The target is a histone acetyltransferase from Opisthokonta, possibly just one domain of it: IEIGQYEVATWYTSPYPNEYSMCTKLYICEFCLKYMKSHDSLANHLNKCDYYNPPGVEIYNSGNISIYEVDGNINKTFCQNLCLLAKLFLQHKTLYHDVEPFLFYILTVKDARGKHIVGYFSKEKYCIQKFNLSCLMTLPQYQRQGFGRFLIGFSYLLSKKEGVPGSPEKPLSDLGRLSYQAYWKDALVQCFVNQMRINVSKNEISIQDISDITAMIPQDIITTLESMNMIGKLNEK

The starting design is a 77-residue minibinder: DDDLRIKFGRKGNVYTMITIYDGLPKTSTVELDDNGDLVSASVYSDDDDDDDDDDDNLLFILFFLEIVREYNDEVNN

The predicted pose of the binder on its target:
């Protein structure tokens, strides 16, 4: 695919309409995510496209980095195109059309040409299973720059604001699992560092206290503590 | 409510972490020098088997040491 100033090799097949699936290369507008068959079509589109950032609401900004909240029911076509793009880099993504139950949190990096999409995560508006993240993707050209970790952190920030602990929807990809393991460890380290700073009588912390502070579910906390041997690894035998 | 409680303490350059899991306390003590380098580390527990968990104790100490070093970095900034 070609997106923005990048030509990116795909990792997986995405269910684009048949006429687009036969193309050797897709041309994708980096702002509105419209897919096209030729460079000329993209060039014509770019002359007409009003988008310089994702649709929806900018809910976070710090320097060049912004996060946009995009409602799948309000911006259905954009979110469907985003899901199709994400599938090119995600092995197990299955939802592409039924985006209405989801919010999409889109990370952008600003320059003189606009706010370029770096990656995103999706979240169900009403999730009985308490998942705070359903799908996570960082475009290959932006990987290994901390953006995936930033998105994971933001998903937990949302859980903290809701007052309910959250966890990512399983199964995680191999990259997702490694990213979460690193995030969870660091969240616990920071939680314990803060606990040491408080240093009051009865300076005890329980699994529930950790959950309240981090918005991590107890199972994820226990799994992380077991990996650090903070609690028994009873079933080694 | 999985019967885990963790307690931290500090006296000078000596740091203590007590974990209580299923009612069994485990205490780790780490002492740093003035440069933040490890002087000593120990783990004490009075539970099942007091001598077979050297690798497990090492992971426990290393994690606590990471917490202590991160804490010191924040205090010094």

At the site, the binder's first strand runs alongside target residues E204 to I207. Its helix lies against the target helix spanning K185 to R197 and reaches the loop beginning at N229. Residues numbered up to 77 here are the binder's, and higher ones the target's. All structures and binding effects below are computed, not measured.

The first step makes substitutions K26T, N57P and F63M. K26 and N57 graze target N229, while F63 lies against K185, V189, F192, M228 and M230. When the trio is modeled, the complex is about as stable as before, so the start remains the incumbent, the design to beat. M63 keeps only the target methionines, and T26 and P57 make no lasting contact. New contacts from L4 and I67 may compensate.

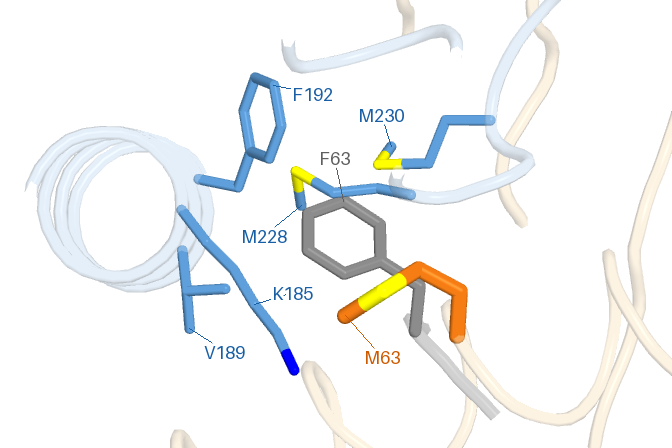
F63M near target F192, M228 and M230, with the old side chain gray, the new one orange and target residues blue. The close-ups each come from a single predicted structure, whose polar contacts are dashed; the description keeps to bonds found in a majority of the models.

Next come R5Q, Y21V and L59S, at positions touching target E204, I231 and N229, respectively. The predicted interaction loses strength against the incumbent, and the variant is dropped. It has no reliable placement on the target, so the cause is unclear, though shrinking two side chains may cost hydrophobic surface.

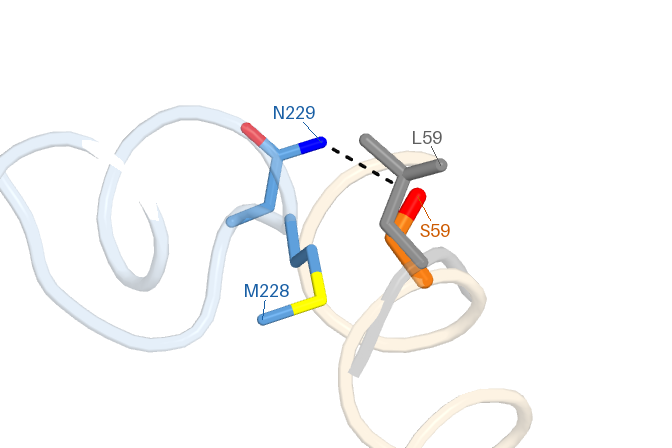
L59S beside target M228 and N229.

F8M and I67E change two residues that share target F192, with F8 also reaching Q195 and M196, and I67 reaching V189. Basically, the pair pushes predicted binding downward and is discarded. No dependable pose emerges. A charged glutamate facing such a greasy patch is a plausible culprit.

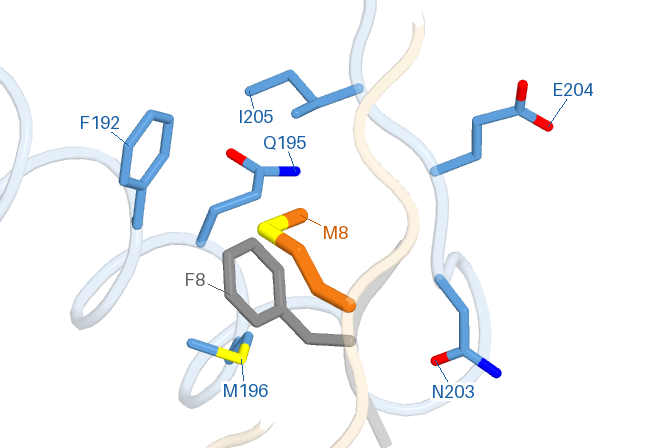
F8M near target F192, Q195 and M196.

The following step tries I6V and E74A. I6 touches target F192 and hydrogen-bonds to I205 backbone to backbone, and E74 forms a salt bridge with R197. Should the binder carry both, its affinity is expected to hold roughly steady, and the incumbent stays. V6 preserves both interactions, and A74 still touches R197, suggesting that the salt bridge is dispensable.

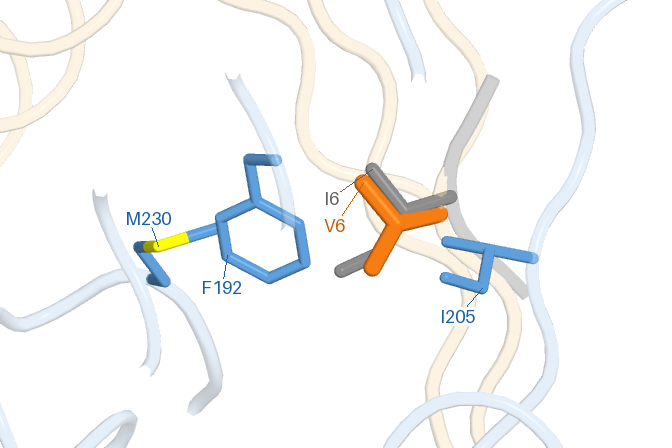
I6V beside target F192 and I205.

I6N revisits that strand position, along with E70A, where the glutamate touches target V189 and V193 and hydrogen-bonds to Q190. When these are modeled, the complex is strongly destabilized, and neither is kept. The pose is too uncertain to read, but polar asparagine probably suits F192 less well than isoleucine or valine does.

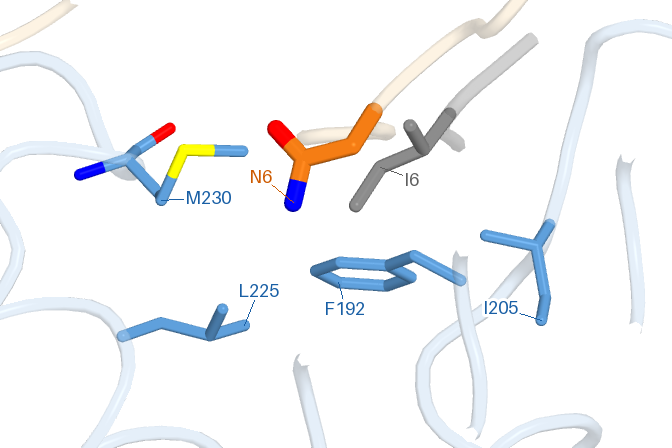
I6N near target F192, I205 and L225.

K7I and N57S replace a lysine resting on target E204 and the asparagine skimming N229. The modeled interaction keeps about the strength of the incumbent, which stays. I7 still meets E204, while S57 has no stable partner. Position 7 apparently can do without its charge.

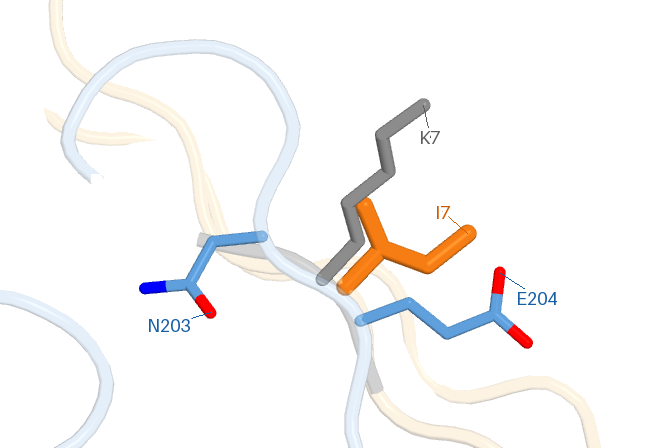
K7I beside target N203 and E204.

Y15V and E70W alter the tyrosine against target M196 and the glutamate by V189, Q190 and V193. Together they push predicted binding downward and are set aside. Without a trustworthy pose, lost cover over M196 and crowding by tryptophan are both only guesses.

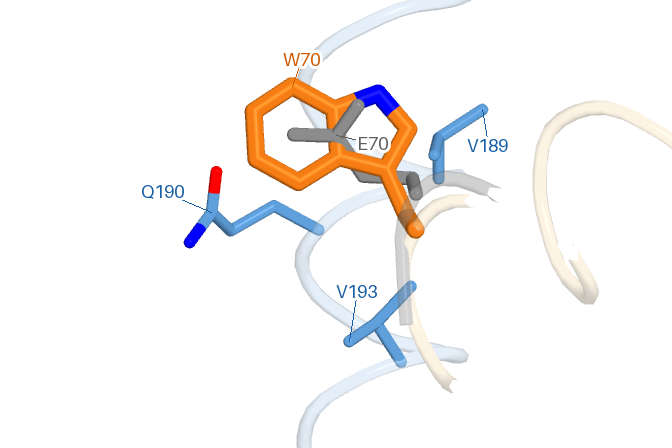
E70W near target V189, Q190 and V193.

F8M returns, at the residue lying on target F192, Q195 and M196, now with L24V, where the leucine has no consistent contact. With both, predicted affinity rises sharply, and this becomes the incumbent. V24 reaches target G232 and L234. M8 keeps the old partners and adds a backbone hydrogen bond to N203, while L4 gains one to I207 and touches I222 and L225. Valine favors strands and may help seat the sheet, extending its pairing with the target. This result also points to I67E as the earlier problem.

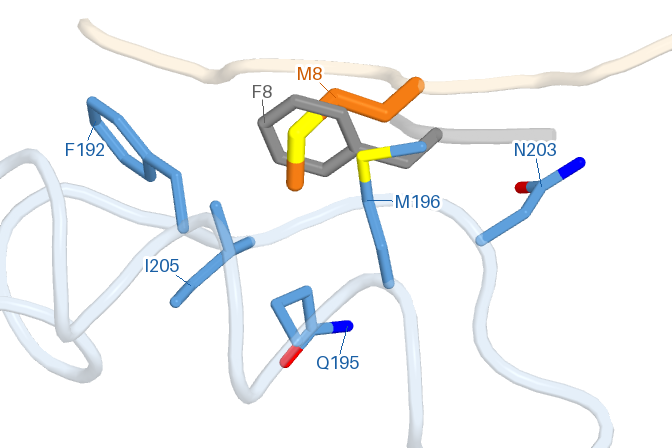
F8M near target F192, M196 and N203.

Next are I6V, M8F and D56L. I6 touches target F192 and I205, M8 sits by F192, Q195 and M196, and D56 contacts N229, including through a backbone hydrogen bond. When all three are modeled, the complex is stabilized, giving a new incumbent. The restored F8 keeps the backbone bond to N203 and also leans on that residue, so methionine is not needed for the bond. V6 retains F192 and its backbone bond, L56 retains N229, and M17 regains M230. Closer packing may help, but no substitution is isolated.

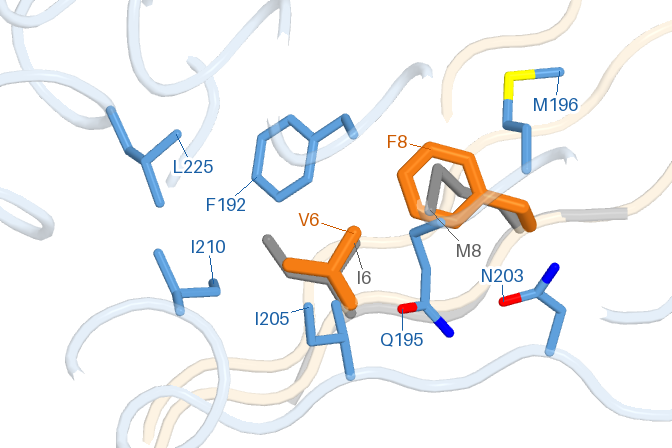
M8F and I6V near target F192, M196, N203 and I205.

R5K, F60M and E66A follow. R5 forms a salt bridge with target E204, and F60 touches M230 and bonds to the M228 backbone. E66 pairs with K185 and touches V189, though it is close to the like-charged D186. The predicted interaction loses strength, so the incumbent stands. K5 and M60 preserve the old contacts, but A66 gives up the salt bridge and V24 loses G232 and L234. Either loss could matter.

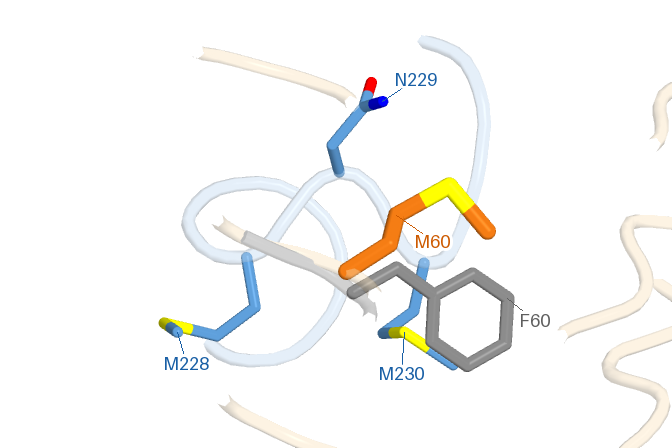
F60M beside target M228, N229 and M230.

Another step combines L4F, K26E and S45D. L4 nestles among target I207, I222 and L225, K26 now hydrogen-bonds to N229, and S45 brushes G232. Basically, the set pushes predicted binding far downward and is rejected. F4 trades I222 and the I207 backbone bond for M230 and I231, F8 loses N203, and neither new acid holds a contact. The larger ring may disturb strand pairing, while glutamate cannot donate lysine's side-chain hydrogen bonds.

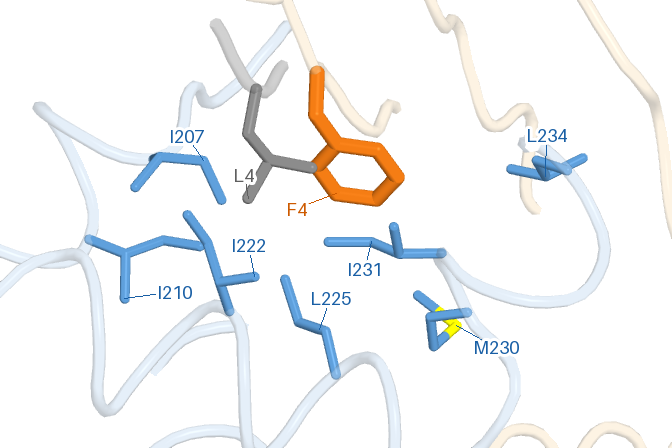
L4F among target I207, I222, L225 and I231.

I20T and I67V change a residue with no regular target contact and one against V189, F192 and V193. Should the binder carry them, its computed affinity barely moves, and neither is adopted. T20 stays out of the interface and V67 keeps the same partners, so the smaller hydrophobe seems sufficient.

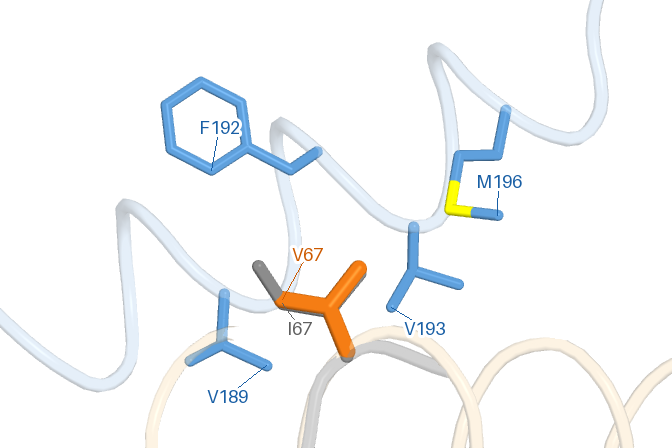
I67V near target V189, F192 and V193.

I67V appears again, facing the same patch, with D2N and E70K. D2 lightly touches target I207, and E70 rests on V193. When this combination is modeled, the complex is stabilized, and it takes over as incumbent. All three positions keep their partners, so their contacts do not explain the gain. Since I67V made little difference in the previous step, reducing this very acidic binder's negative charge is a possible reason.

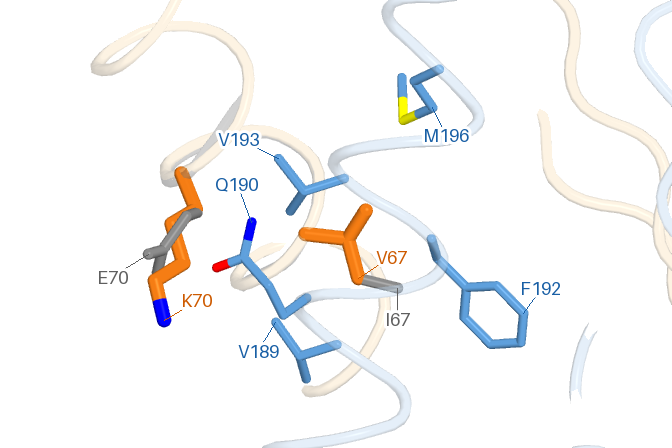
I67V and E70K near target V189, F192 and V193.

Then come K7H, M17E and E74R. K7 forms a salt bridge with target E204, M17 touches F192 and M230, and E74 engages Q190 and R197. The predicted interaction loses a great deal of strength, leaving the incumbent in place. The binder cannot be placed with confidence. Because isoleucine at 7 and alanine at 74 were tolerated, missing salt bridges seem less likely causes than a charge buried at 17 or repulsion between R74 and target R197.

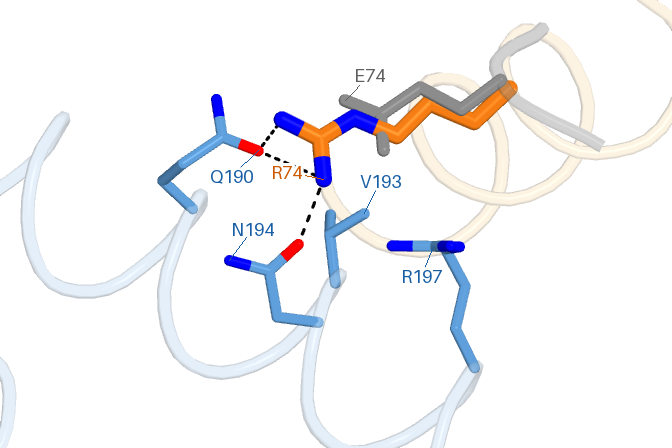
E74R near target Q190 and R197.

R5H, T19F and V67F replace the arginine paired with target E204, a threonine hydrogen-bonded to the M230 backbone, and the valine on V189, F192 and V193. They push predicted binding steeply downward and are not retained. H5 has a hydrogen bond in place of the salt bridge. F19 loses its hydrogen bond but reaches F192, L225 and I231, and F67 trades V189 for M196. Meanwhile Y15 loses M196 and M17 loses M230, suggesting that the rings displace their neighbors.

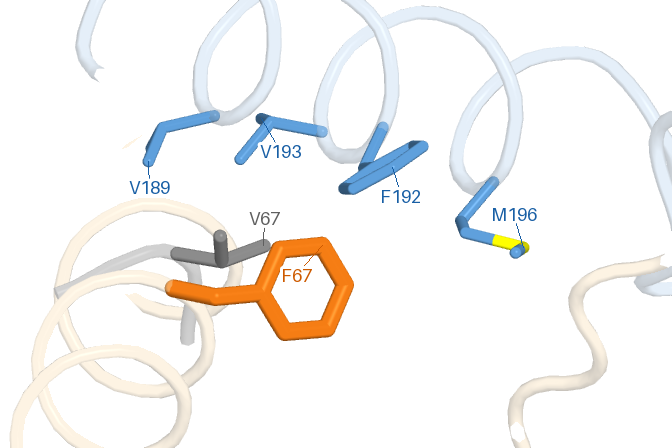
V67F near target V189, F192, V193 and M196.

K26L, F63I and E66W alter the lysine bonded to target N229, the ring spanning K185, L188, V189, F192, M228 and M230, and the glutamate paired with K185. With these, affinity is expected to fall sharply, and the incumbent stays. L26 touches the loop without hydrogen bonds, I63 keeps only the methionines, and W66 only V189. N57 and F60 lose hydrogen bonds too. F63M shed similar contacts without penalty, so the polar losses may matter more, although K26T was tolerated before K26 had formed its bonds.

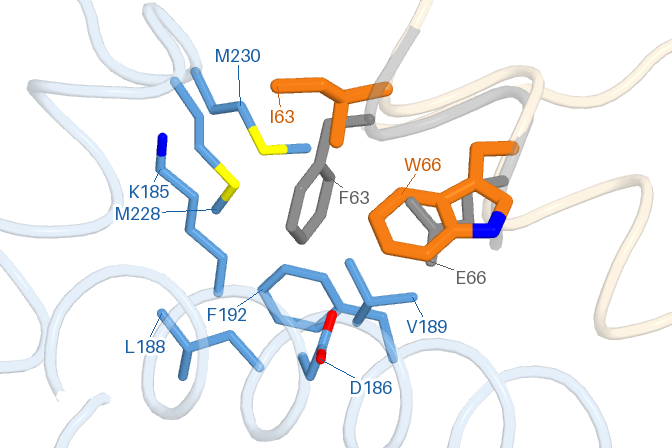
F63I and E66W near target K185, V189, F192 and M230.

The best design overall carries D2N, I6V, L24V, D56L, I67V and E70K, and is predicted to bind far better than the start, with a confidently modeled interface: DNDLRVKFGRKGNVYTMITIYDGVPKTSTVELDDNGDLVSASVYSDDDDDDDDDDLNLLFILFFLEVVRKYNDEVNN

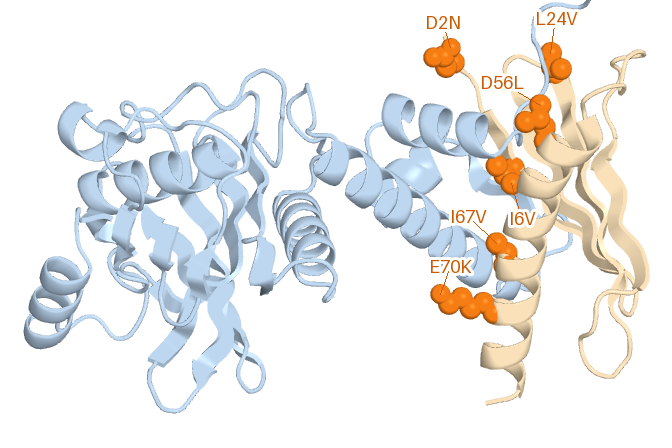
The whole final complex, with the target pale blue, the binder pale orange and side chains that differ from the start as orange spheres.

Against this target, the predictions favor a paired strand beside a closely fitted hydrophobic core. Binder positions 4, 6 and 8 make backbone bonds to target I207, I205 and N203, and suit leucine, valine or isoleucine, and phenylalanine or methionine, respectively. V6, F8, M17, F63 and a valine or isoleucine at 67 surround target F192, while Y15 and Y71 cover M196.

Along the target loop, the favored arrangement has valine at 24 against G232 and L234, with T19 and K26 donating hydrogen bonds to M230 and N229. At the rim, it keeps E66 by target K185 and R5 by E204, accepts lysine at 70, and seems not to need charge at 7 or 74. The changes to avoid are polar or charged side chains at 6, 17 and 67, aromatic rings at 4, 19 and 67, and a positive charge facing target R197. Each was tried alongside other substitutions, so these cautions remain inferences.